# Substitutions in a minibinder against a DNA alkylation repair protein

The target is a DNA alkylation repair protein from Trichococcus flocculiformis, possibly a single domain of it: GFKSKTDTVLLEEIIKNNLNQKEFFINKAIGWSLRDFSKTNPVWVRAFISAHKDDLSSLSIREGSKYV

The starting design is an 88-residue minibinder: NEEEEELSEEEQEKIAEFIEKKMRKLAKKIKDVENPAVLPILFLYMGEKMSGEEKNKKIKEVVKKVLKLPKETLDEIKEFVKKVKESQ

Predicted starting complex, target first:
């Protein structure tokens, strides 16, 4: 189930399946998700944004990198 | 055509802020809040739901089976979307 201490594999899978999207709510949700998770694992979030810079929307990057 | 209109950018931001608030409140009430991925998963679930896309079938199962998104929360979001569309 979803009881793992580190569900970064699931989070990464879900975000990757929604890259290159133009839908506002999806890209906003990606940004919120990255921003919130950066409170727990900022190193992972910085690496993820860097690795997917060309596939993340500017909205997702701006919102997701606020604390990293 | 009030029944088929797309949301304006201002309407989208208002609805997004409402959803963010509701998901943050919900996450604080979930007893498994120690899992740091809970809130991100709720955000992504709502993002797909609001866009009418279900690219992650697994997320829907996790939210419904494990996180138990309350019907009251979904109803509040639906009502807010309706009010935003009607305030034209």
């Amino acid at each position: 189930g979803f009881k793992s201490k580190t569900d970064t594999v699931l989070l990464e899978e879900i975000i990757k399946n929604n890259l290159n999207q133009k839908e506002f709510f999806i890209n906003k949700a990606i940004g919120w998700s990255l921003r919130d998770f950066s409170k727990t694992n900022p190193v992972w979030v910085r690496a993820f944004i860097s690795a997917h810079k060309d596939d993340l929307s500017s909205l997702s990057i701006r919102e997701g990198s606020k604390y990293v | 055509n009030e029944e088929e209109e797309e949301l304006s950018e201002e309407e989208q931001e208002k609805i997004a802020e409402f959803i963010e608030k509701k998901m943050r409140k919900l996450a604080k009430k979930i007893k498994d809040v120690e899992n740091p991925a809970v809130l991100p998963i709720l955000f992504l679930y709502m993002g797909e739901k609001m866009s009418g896309e279900e690219k992650n079938k697994k997320i829907k199962e996790v939210v419904k089976k494990v996180l138990k998104l309350p019907k009251e929360t979904l109803d509040e979001i639906k009502e807010f979307v309706k009010k935003v569309k009607e305030s034209q």

The site is mostly helical. It offers aliphatic side chains (target Leu10, Leu11, Ile14, Ile15, Ile26 and Ile30), aromatic rings (target Phe24, Phe25, Trp32 and Phe37) and charges (including target Asp7, Glu13, Glu23, Lys28 and Asp36). The binder meets it with helices 2, 3 and 4 and adjoining loops.

All structures and binding effects here are model predictions, so experiments might show something different.

Each mutant is made from the template, the best design so far, and its substitutions carry forward only if it becomes the new template. Residues belong to the binder unless marked as the target's.

## Glu20Tyr and Pro36Phe

Q: Glu20 lies against target Trp32, hydrogen-bonds to it and forms a salt bridge with target Arg35. Pro36 rests on target Phe37 and Thr40. Do Glu20Tyr and Pro36Phe favour binding or disfavour it?

A: They are predicted to disfavour it strongly. The mutant has no reliable placement on the target. Lost charge pairing or crowding by the new rings could be responsible.

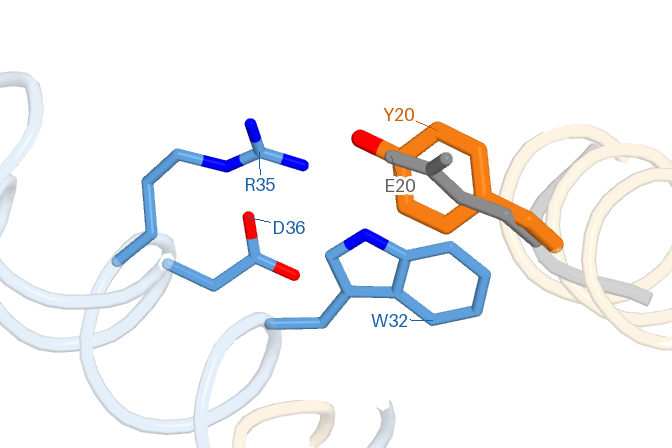
Glu20Tyr beside target Trp32, Arg35 and Asp36, with the old side chain gray, the new one orange and target residues blue. Throughout, dashed lines are the polar contacts of just the one model drawn; the description keeps to bonds found in a majority of the models.

## Ala37Gly, Leu44Arg and Asn56Ser

Q: Ala37 touches target Asp7, Leu44 sits among target Ile14, Ile15, Ala29, Ile30 and Ser33, and Asn56 hydrogen-bonds to target Asn17 and the target's Ile14 backbone. Is binding better or worse with Ala37Gly, Leu44Arg and Asn56Ser?

A: Far worse, by prediction, and no dependable complex emerges. Burying arginine's charge in a largely hydrophobic pocket is a likely cause, although the other substitutions may contribute.

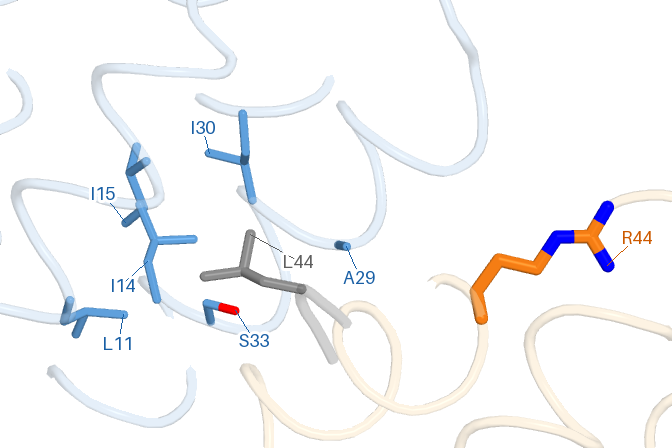
Leu44Arg, overlaid on the earlier pose, among target Leu11, Ile14, Ile15, Ala29, Ile30 and Ser33.

## Ile41Leu and Glu48Leu

Q: In helix 3, Ile41 contacts target Leu10 and Glu48 hydrogen-bonds to target Asn18. Are Ile41Leu and Glu48Leu enhancing, neutral or detrimental for affinity?

A: Enhancing, in the model. Leu41 reaches target Asp7, Leu10 and Leu11, while Leu48 trades the hydrogen bond for packing against target Ile26. Pro40 and Leu44 also gain contacts. The helix probably seats better, though neither substitution can be credited alone. This mutant becomes the template.

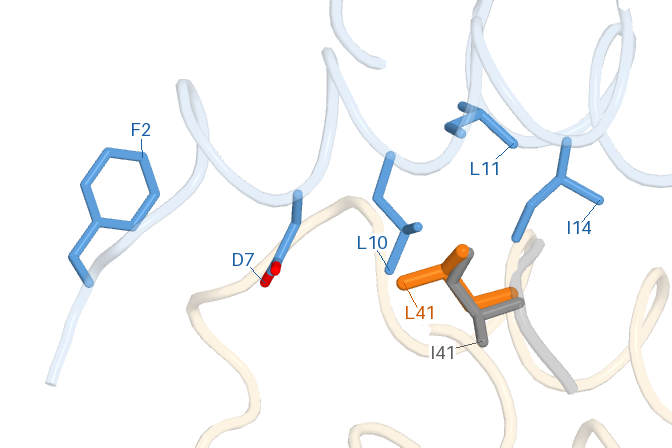
Ile41Leu with target Phe2, Asp7, Leu10, Leu11 and Ile14.

## Ile19Thr

Q: Ile19, in helix 2, leans on target Trp32. Should we expect Ile19Thr to leave binding intact or change it?

A: Expect a change for the worse. Thr19 still touches the ring, but a smaller, more polar side chain probably covers it less well.

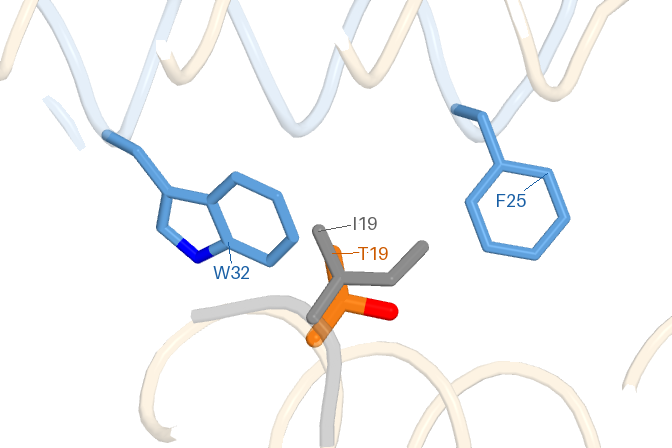
Ile19Thr near target Phe25 and Trp32.

## Glu13Lys, Leu41Phe and Phe43Lys

Q: Glu13 touches target Phe24 and pairs with target Lys28. Leu41 contacts target Asp7, Leu10 and Leu11, and Phe43 meets target Trp32. Would Glu13Lys, Leu41Phe and Phe43Lys be an upgrade?

A: No, a large predicted downgrade. Lys13 loses steady contact, and Phe41 shifts to target Leu10, Leu11 and Ile14. Lys43 pairs with target Asp36 in place of Arg24 but lies near the positive target Arg35. A poorer charge arrangement may explain part of the loss.

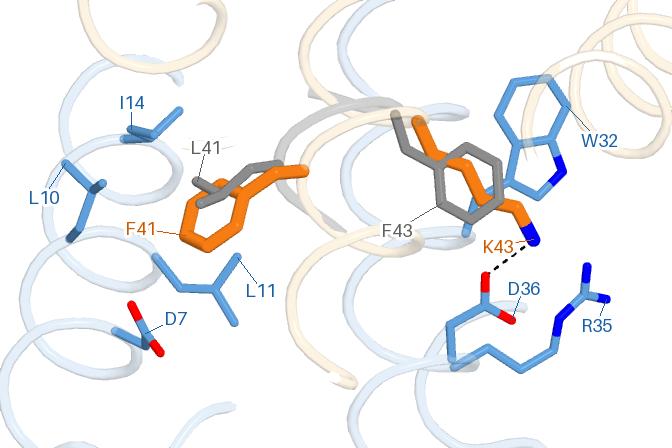
Leu41Phe and Phe43Lys with target Leu10, Leu11, Ile14, Trp32, Arg35 and Asp36.

## Phe43Lys and Ser51Glu

Q: In helix 3, Phe43 touches target Trp32, and Ser51 touches target Glu23 and Ile26. Do Phe43Lys and Ser51Glu favour binding or disfavour it?

A: They strongly disfavour it in the model. Lys43 again takes over Arg24's salt bridge, and Glu51 hydrogen-bonds to the backbone of target Phe25. However, they sit near like charges, target Arg35 and Glu23 respectively, and repulsion plausibly outweighs the gains.

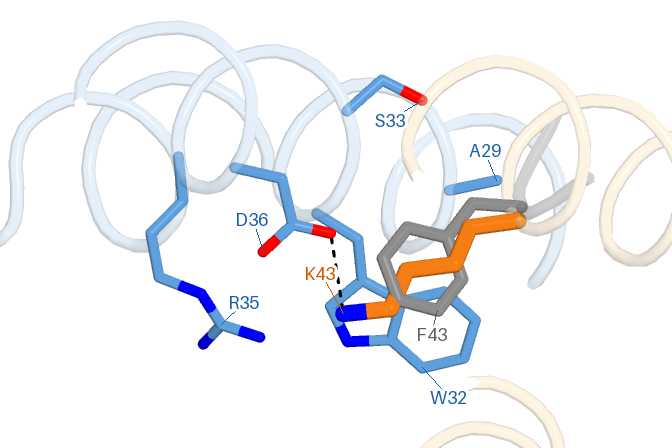
Phe43Lys beside target Trp32, Arg35 and Asp36.

## Ala37Val

Q: Ala37 begins helix 3, against target Asp7. Does Ala37Val leave binding better or worse?

A: Neither; predicted binding looks about equal. Val37 also reaches target Phe37, while Leu41 loses target Asp7 and Leu44 loses target Leu11. These shifts may cancel, and the template keeps alanine.

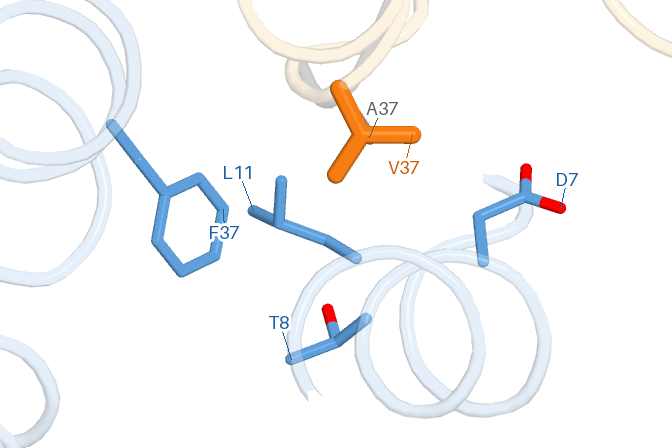
Ala37Val among target Asp7, Thr8, Leu11 and Phe37.

## Ala16Ile, Pro36Asp and Phe43Leu

Q: Ala16 nestles among target Phe24, Lys28 and Trp32. Pro36 contacts target Ser4, Phe37 and Thr40, and Phe43 meets target Trp32. Are Ala16Ile, Pro36Asp and Phe43Leu enhancing, neutral or detrimental?

A: Highly detrimental, as computed, with no trustworthy bound structure. Isoleucine may be too large for alanine's space, but its effect cannot be separated from the others.

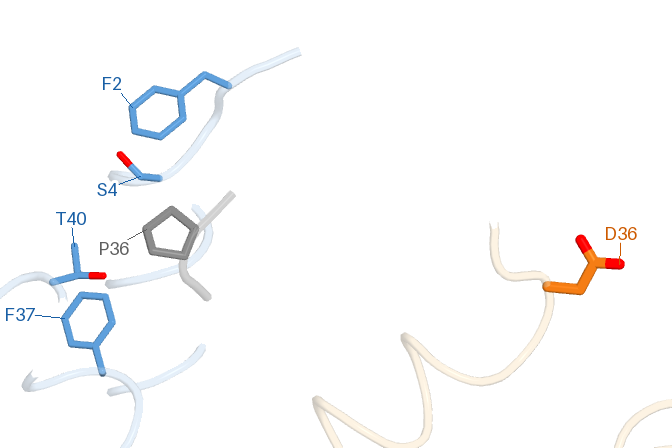
Pro36Asp, overlaid on the earlier pose, near target Phe2, Ser4, Phe37 and Thr40.

## Asp32Glu and Leu48Val

Q: Loop residue Asp32 only grazes target Gly1, while Leu48 rests on target Ile26. Should Asp32Glu and Leu48Val leave binding intact or change it?

A: They are predicted to change it, much for the worse. Glu32 remains marginal, Val48 scarcely reaches target Asn18 and Ile26, and Glu53 approaches the like charge of target Glu23. Valine seems too short here, though it is not tested alone.

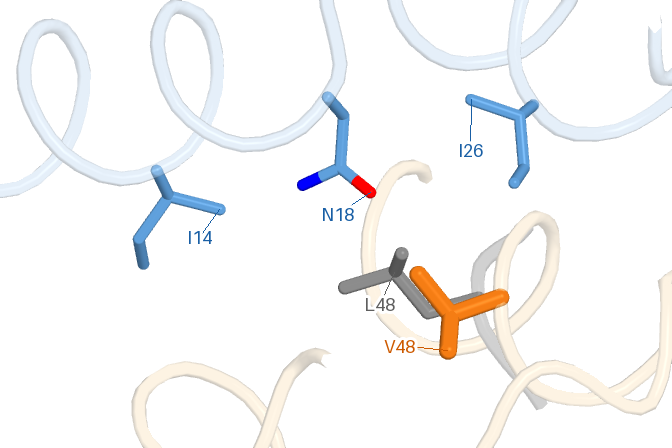
Leu48Val with target Ile14, Asn18 and Ile26.

## Gln12Lys and Ser51Thr

Q: Gln12, in helix 2, lies on target Phe24, and Ser51 on target Glu23 and Ile26. Suppose we swap in Gln12Lys and Ser51Thr. Is that an upgrade?

A: No, a steep downgrade in modelled binding. The binder's placement is too uncertain for contacts to explain why.

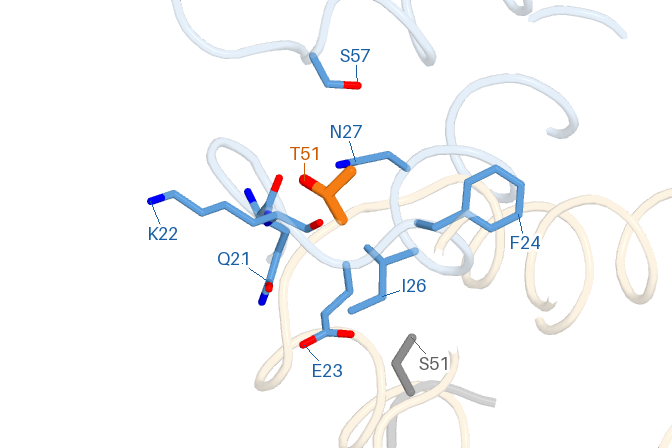
Ser51Thr, overlaid on the earlier pose, near target Gln21, Glu23, Phe24 and Ile26.

## Gly47Pro

Q: Gly47, within helix 3, just brushes target Phe25, Ile26 and Ala29. Does Gly47Pro favour binding or disfavour it?

A: It greatly disfavours predicted binding. Pro47 packs against target Phe25 and Ala29, and Phe43 gains contacts, but Leu44, Met50 and Ser51 lose some. Proline lacks the backbone hydrogen-bond donor a helix needs and probably distorts this one.

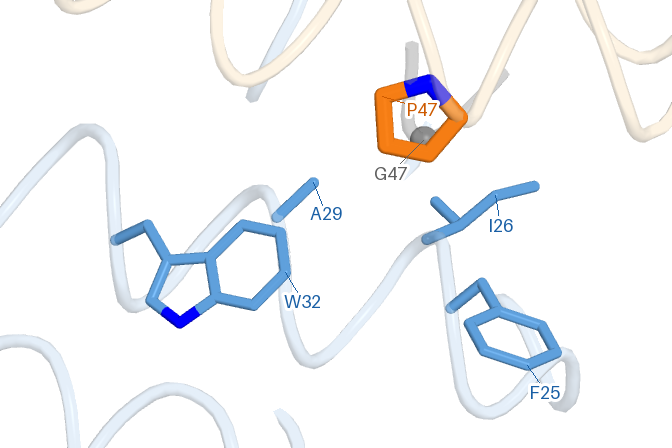
Gly47Pro facing target Phe25, Ile26, Ala29 and Trp32.

## Val62Ile

Q: Val62, in helix 4, touches target Leu10. Is binding better or worse with Val62Ile?

A: Worse, the model predicts. Ile62 touches the same target residue, so the contacts leave the decline unexplained.

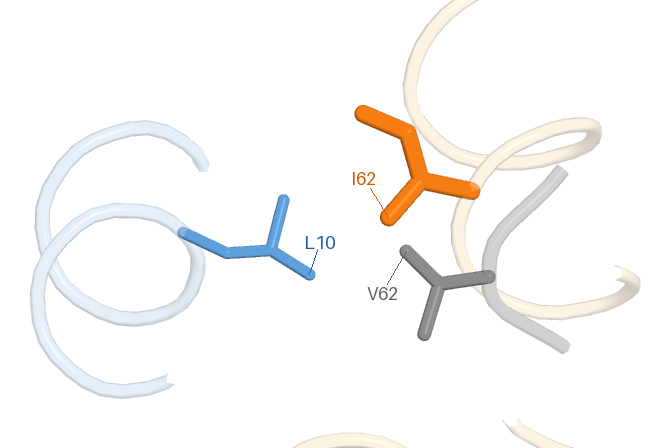
Val62Ile beside target Leu10, with the earlier binder overlaid on the mutant's pose.

## Val62Phe

Q: The template still has Val62 against target Leu10. Is Val62Phe enhancing, neutral or detrimental?

A: Enhancing for computed affinity. Phe62 lies against target Asp7, and Glu20 regains its hydrogen bond to target Trp32. Since isoleucine fares worse than valine, the ring's reach or flat shape probably matters more than bulk alone. This mutant becomes the template.

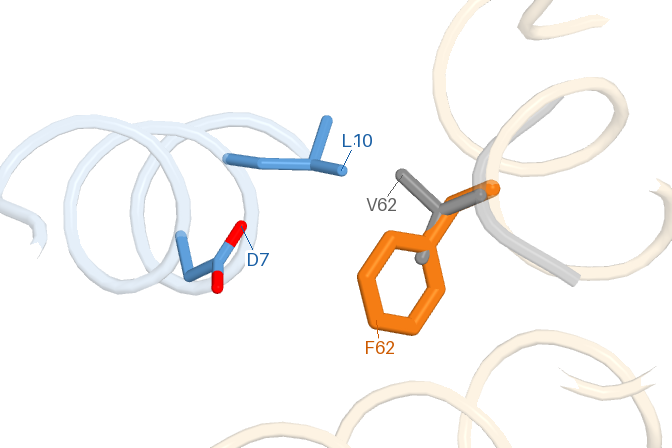
Val62Phe with target Asp7 and Leu10.

## Pro36Asp

Q: Pro36, in the loop before helix 3, now rests on target Thr40. Should we expect Pro36Asp to leave binding intact or change it?

A: Expect a change for the worse. Asp36 keeps that contact, so the cost may come from losing proline's rigidity or placing a charge near target Phe37.

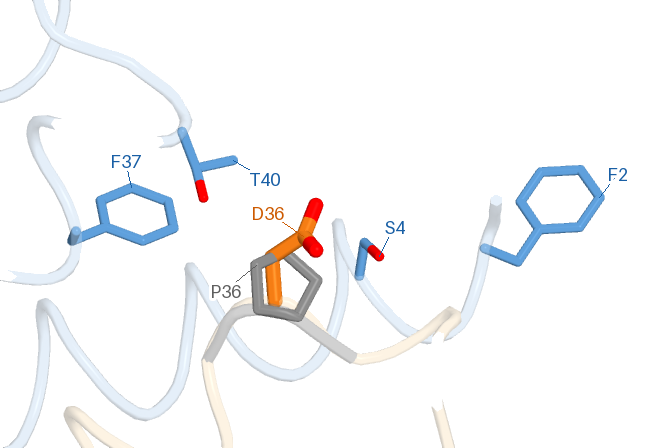
Pro36Asp near target Phe2, Ser4, Phe37 and Thr40.

## Leu39Asn and Leu48Met

Q: In helix 3, Leu39 contacts target Asp36 and Leu48 contacts target Ile26. Would Leu39Asn and Leu48Met be an upgrade?

A: No, a predicted downgrade. Both new side chains make only glancing contact. That looser packing seems to outweigh the contacts Ile19 gains with target Phe25 and Phe43 gains with target Asp36.

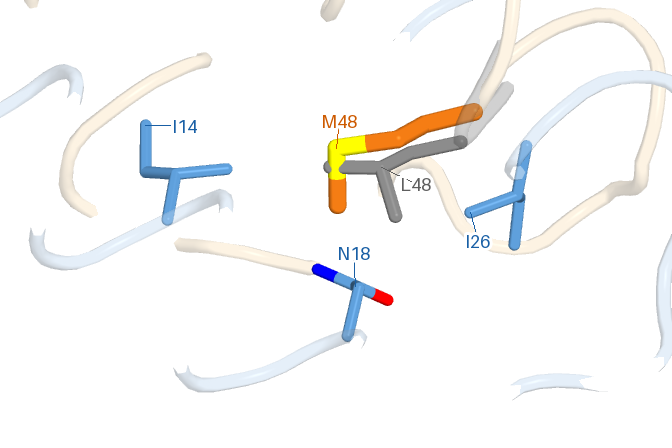
Leu48Met with target Ile14, Asn18 and Ile26.

## Glu11Gly, Phe43Met and Ile59Leu

Q: Glu11 has no lasting target contact, Phe43 meets target Trp32, and Ile59, in helix 4, meets target Ile14. Do Glu11Gly, Phe43Met and Ile59Leu favour binding or disfavour it?

A: They favour it in the model. Met43 and Leu59 keep the same partners, and Gly11 gains none. A subtly better fit is possible, but the contacts reveal no cause. All three substitutions enter the template.

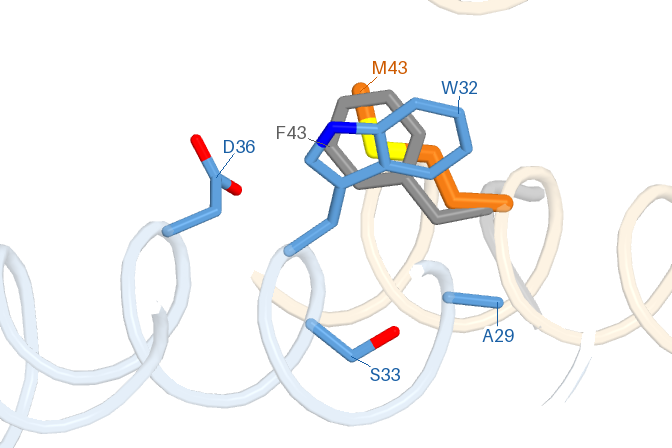
Phe43Met beside target Ala29, Trp32, Ser33 and Asp36.

## Gln12Lys, Ile19Thr and Ser51Thr

Q: Gln12 touches target Phe24, Ile19 touches target Trp32, and Ser51 touches target Glu23 and Ile26. Is binding better or worse with Gln12Lys, Ile19Thr and Ser51Thr?

A: Worse, by prediction. Lys12, Thr51 and Glu4 all pick up target Phe25, but Thr19 loses steady contact and Leu44 loses target Ala29. Ile19Thr is a reasonable suspect, being unfavourable alone.

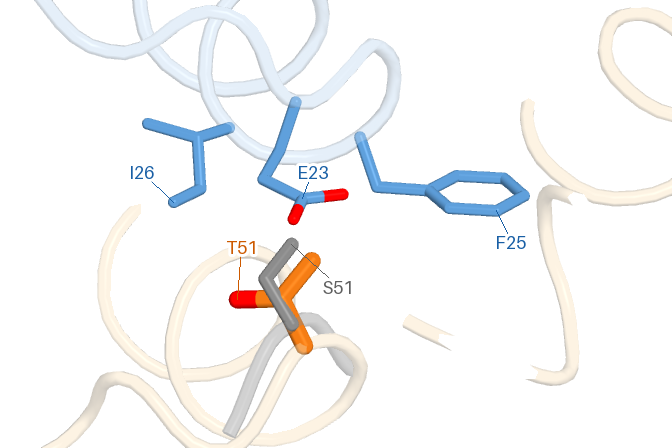
Ser51Thr with target Glu23, Phe25 and Ile26.

## Gln12Lys, Lys28Glu and Ala37Val

Q: Gln12 lies on target Phe24 and Ala37 on target Asp7, while the binder's Lys28 has no consistent target partner. Are Gln12Lys, Lys28Glu and Ala37Val enhancing, neutral or detrimental?

A: About neutral, as computed, so the template stays. Lys12 adds target Phe25, Val37 adds target Phe37, and Glu28 remains unengaged. Lys12 seems tolerable, which casts suspicion on Ser51Thr in the Gln12Lys and Ser51Thr double mutant, although that template was different.

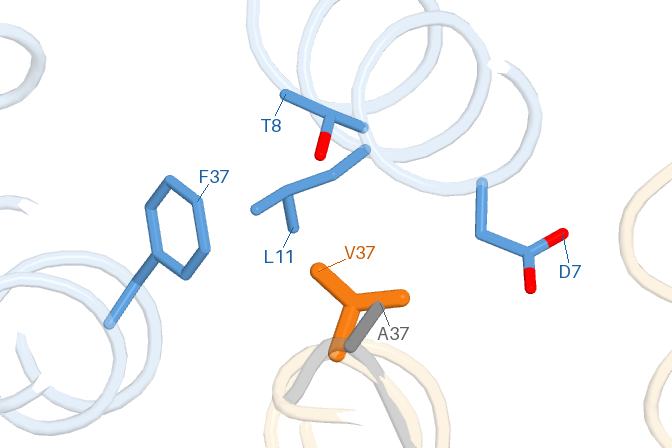
Ala37Val near target Asp7, Thr8, Leu11 and Phe37.

## Ile15Val, Glu20Thr and Leu41Gln

Q: Ile15 contacts target Phe25, Glu20 touches and hydrogen-bonds to target Trp32, and Leu41 covers target Leu10 and Leu11. Should Ile15Val, Glu20Thr and Leu41Gln leave binding intact or change it?

A: They change predicted binding greatly, for the worse. Val15 keeps its partner, but Thr20 lacks the hydrogen bond, and both Gln41 and Pro40 lose target Leu11. Asn56 and Lys58 also shed contacts. The missing bond and a polar amide on a hydrophobic patch may both contribute.

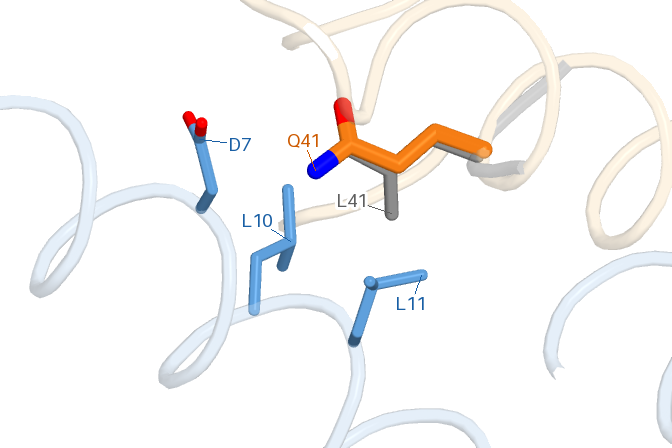
Leu41Gln with target Asp7, Leu10 and Leu11.

## The final design and what the target wants

The best design carries Glu11Gly, Ile41Leu, Phe43Met, Glu48Leu, Ile59Leu and Val62Phe: NEEEEELSEEGQEKIAEFIEKKMRKLAKKIKDVENPAVLPLLMLYMGLKMSGEEKNKKLKEFVKKVLKLPKETLDEIKEFVKKVKESQ

It is predicted to bind far better than the starting design, and its interface is modelled with confidence.

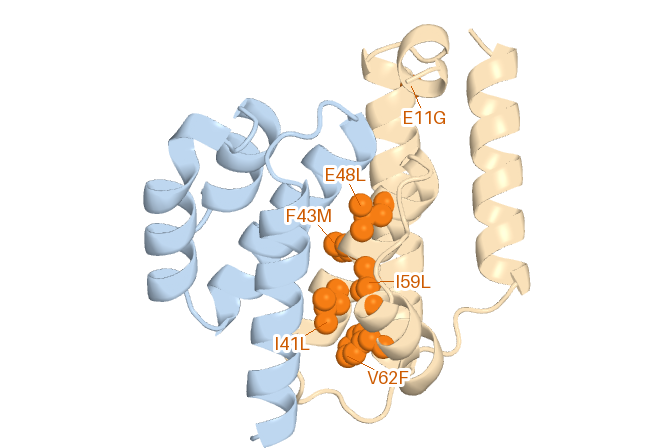
The final complex, with the target pale blue, the binder pale orange and side chains that differ from the start as orange spheres.

The predictions favour an unbroken helix 3 with a hydrophobic face. Pro40 and Leu41 cover target Leu11, Leu44 fills the pocket around target Ile14, Ile15 and Ile30, and Leu48 reaches target Ile26. The best combinations have leucine at both 41 and 48. From helix 4, Leu59 meets target Ile14, and Phe62, the only gain traced to a single substitution, finishes against target Asp7 and Leu10.

Around target Trp32, the favoured arrangement is a small Ala16, hydrophobic Ile19 and Met43, and a hydrogen-bonding Glu20. Proline suits loop position 36, and the salt bridges from Glu13 to target Lys28 and from Lys58 to target Glu13 persist.

The predictions disfavour proline at 47, threonine at 19, aspartate at 36 and isoleucine at 62. Less certainly, because the evidence comes from combined substitutions, they discourage charged or polar side chains at 41, 43 and 44, and glutamate or threonine in place of Ser51. Extra contacts alone, such as those of Val37, need not improve predicted binding.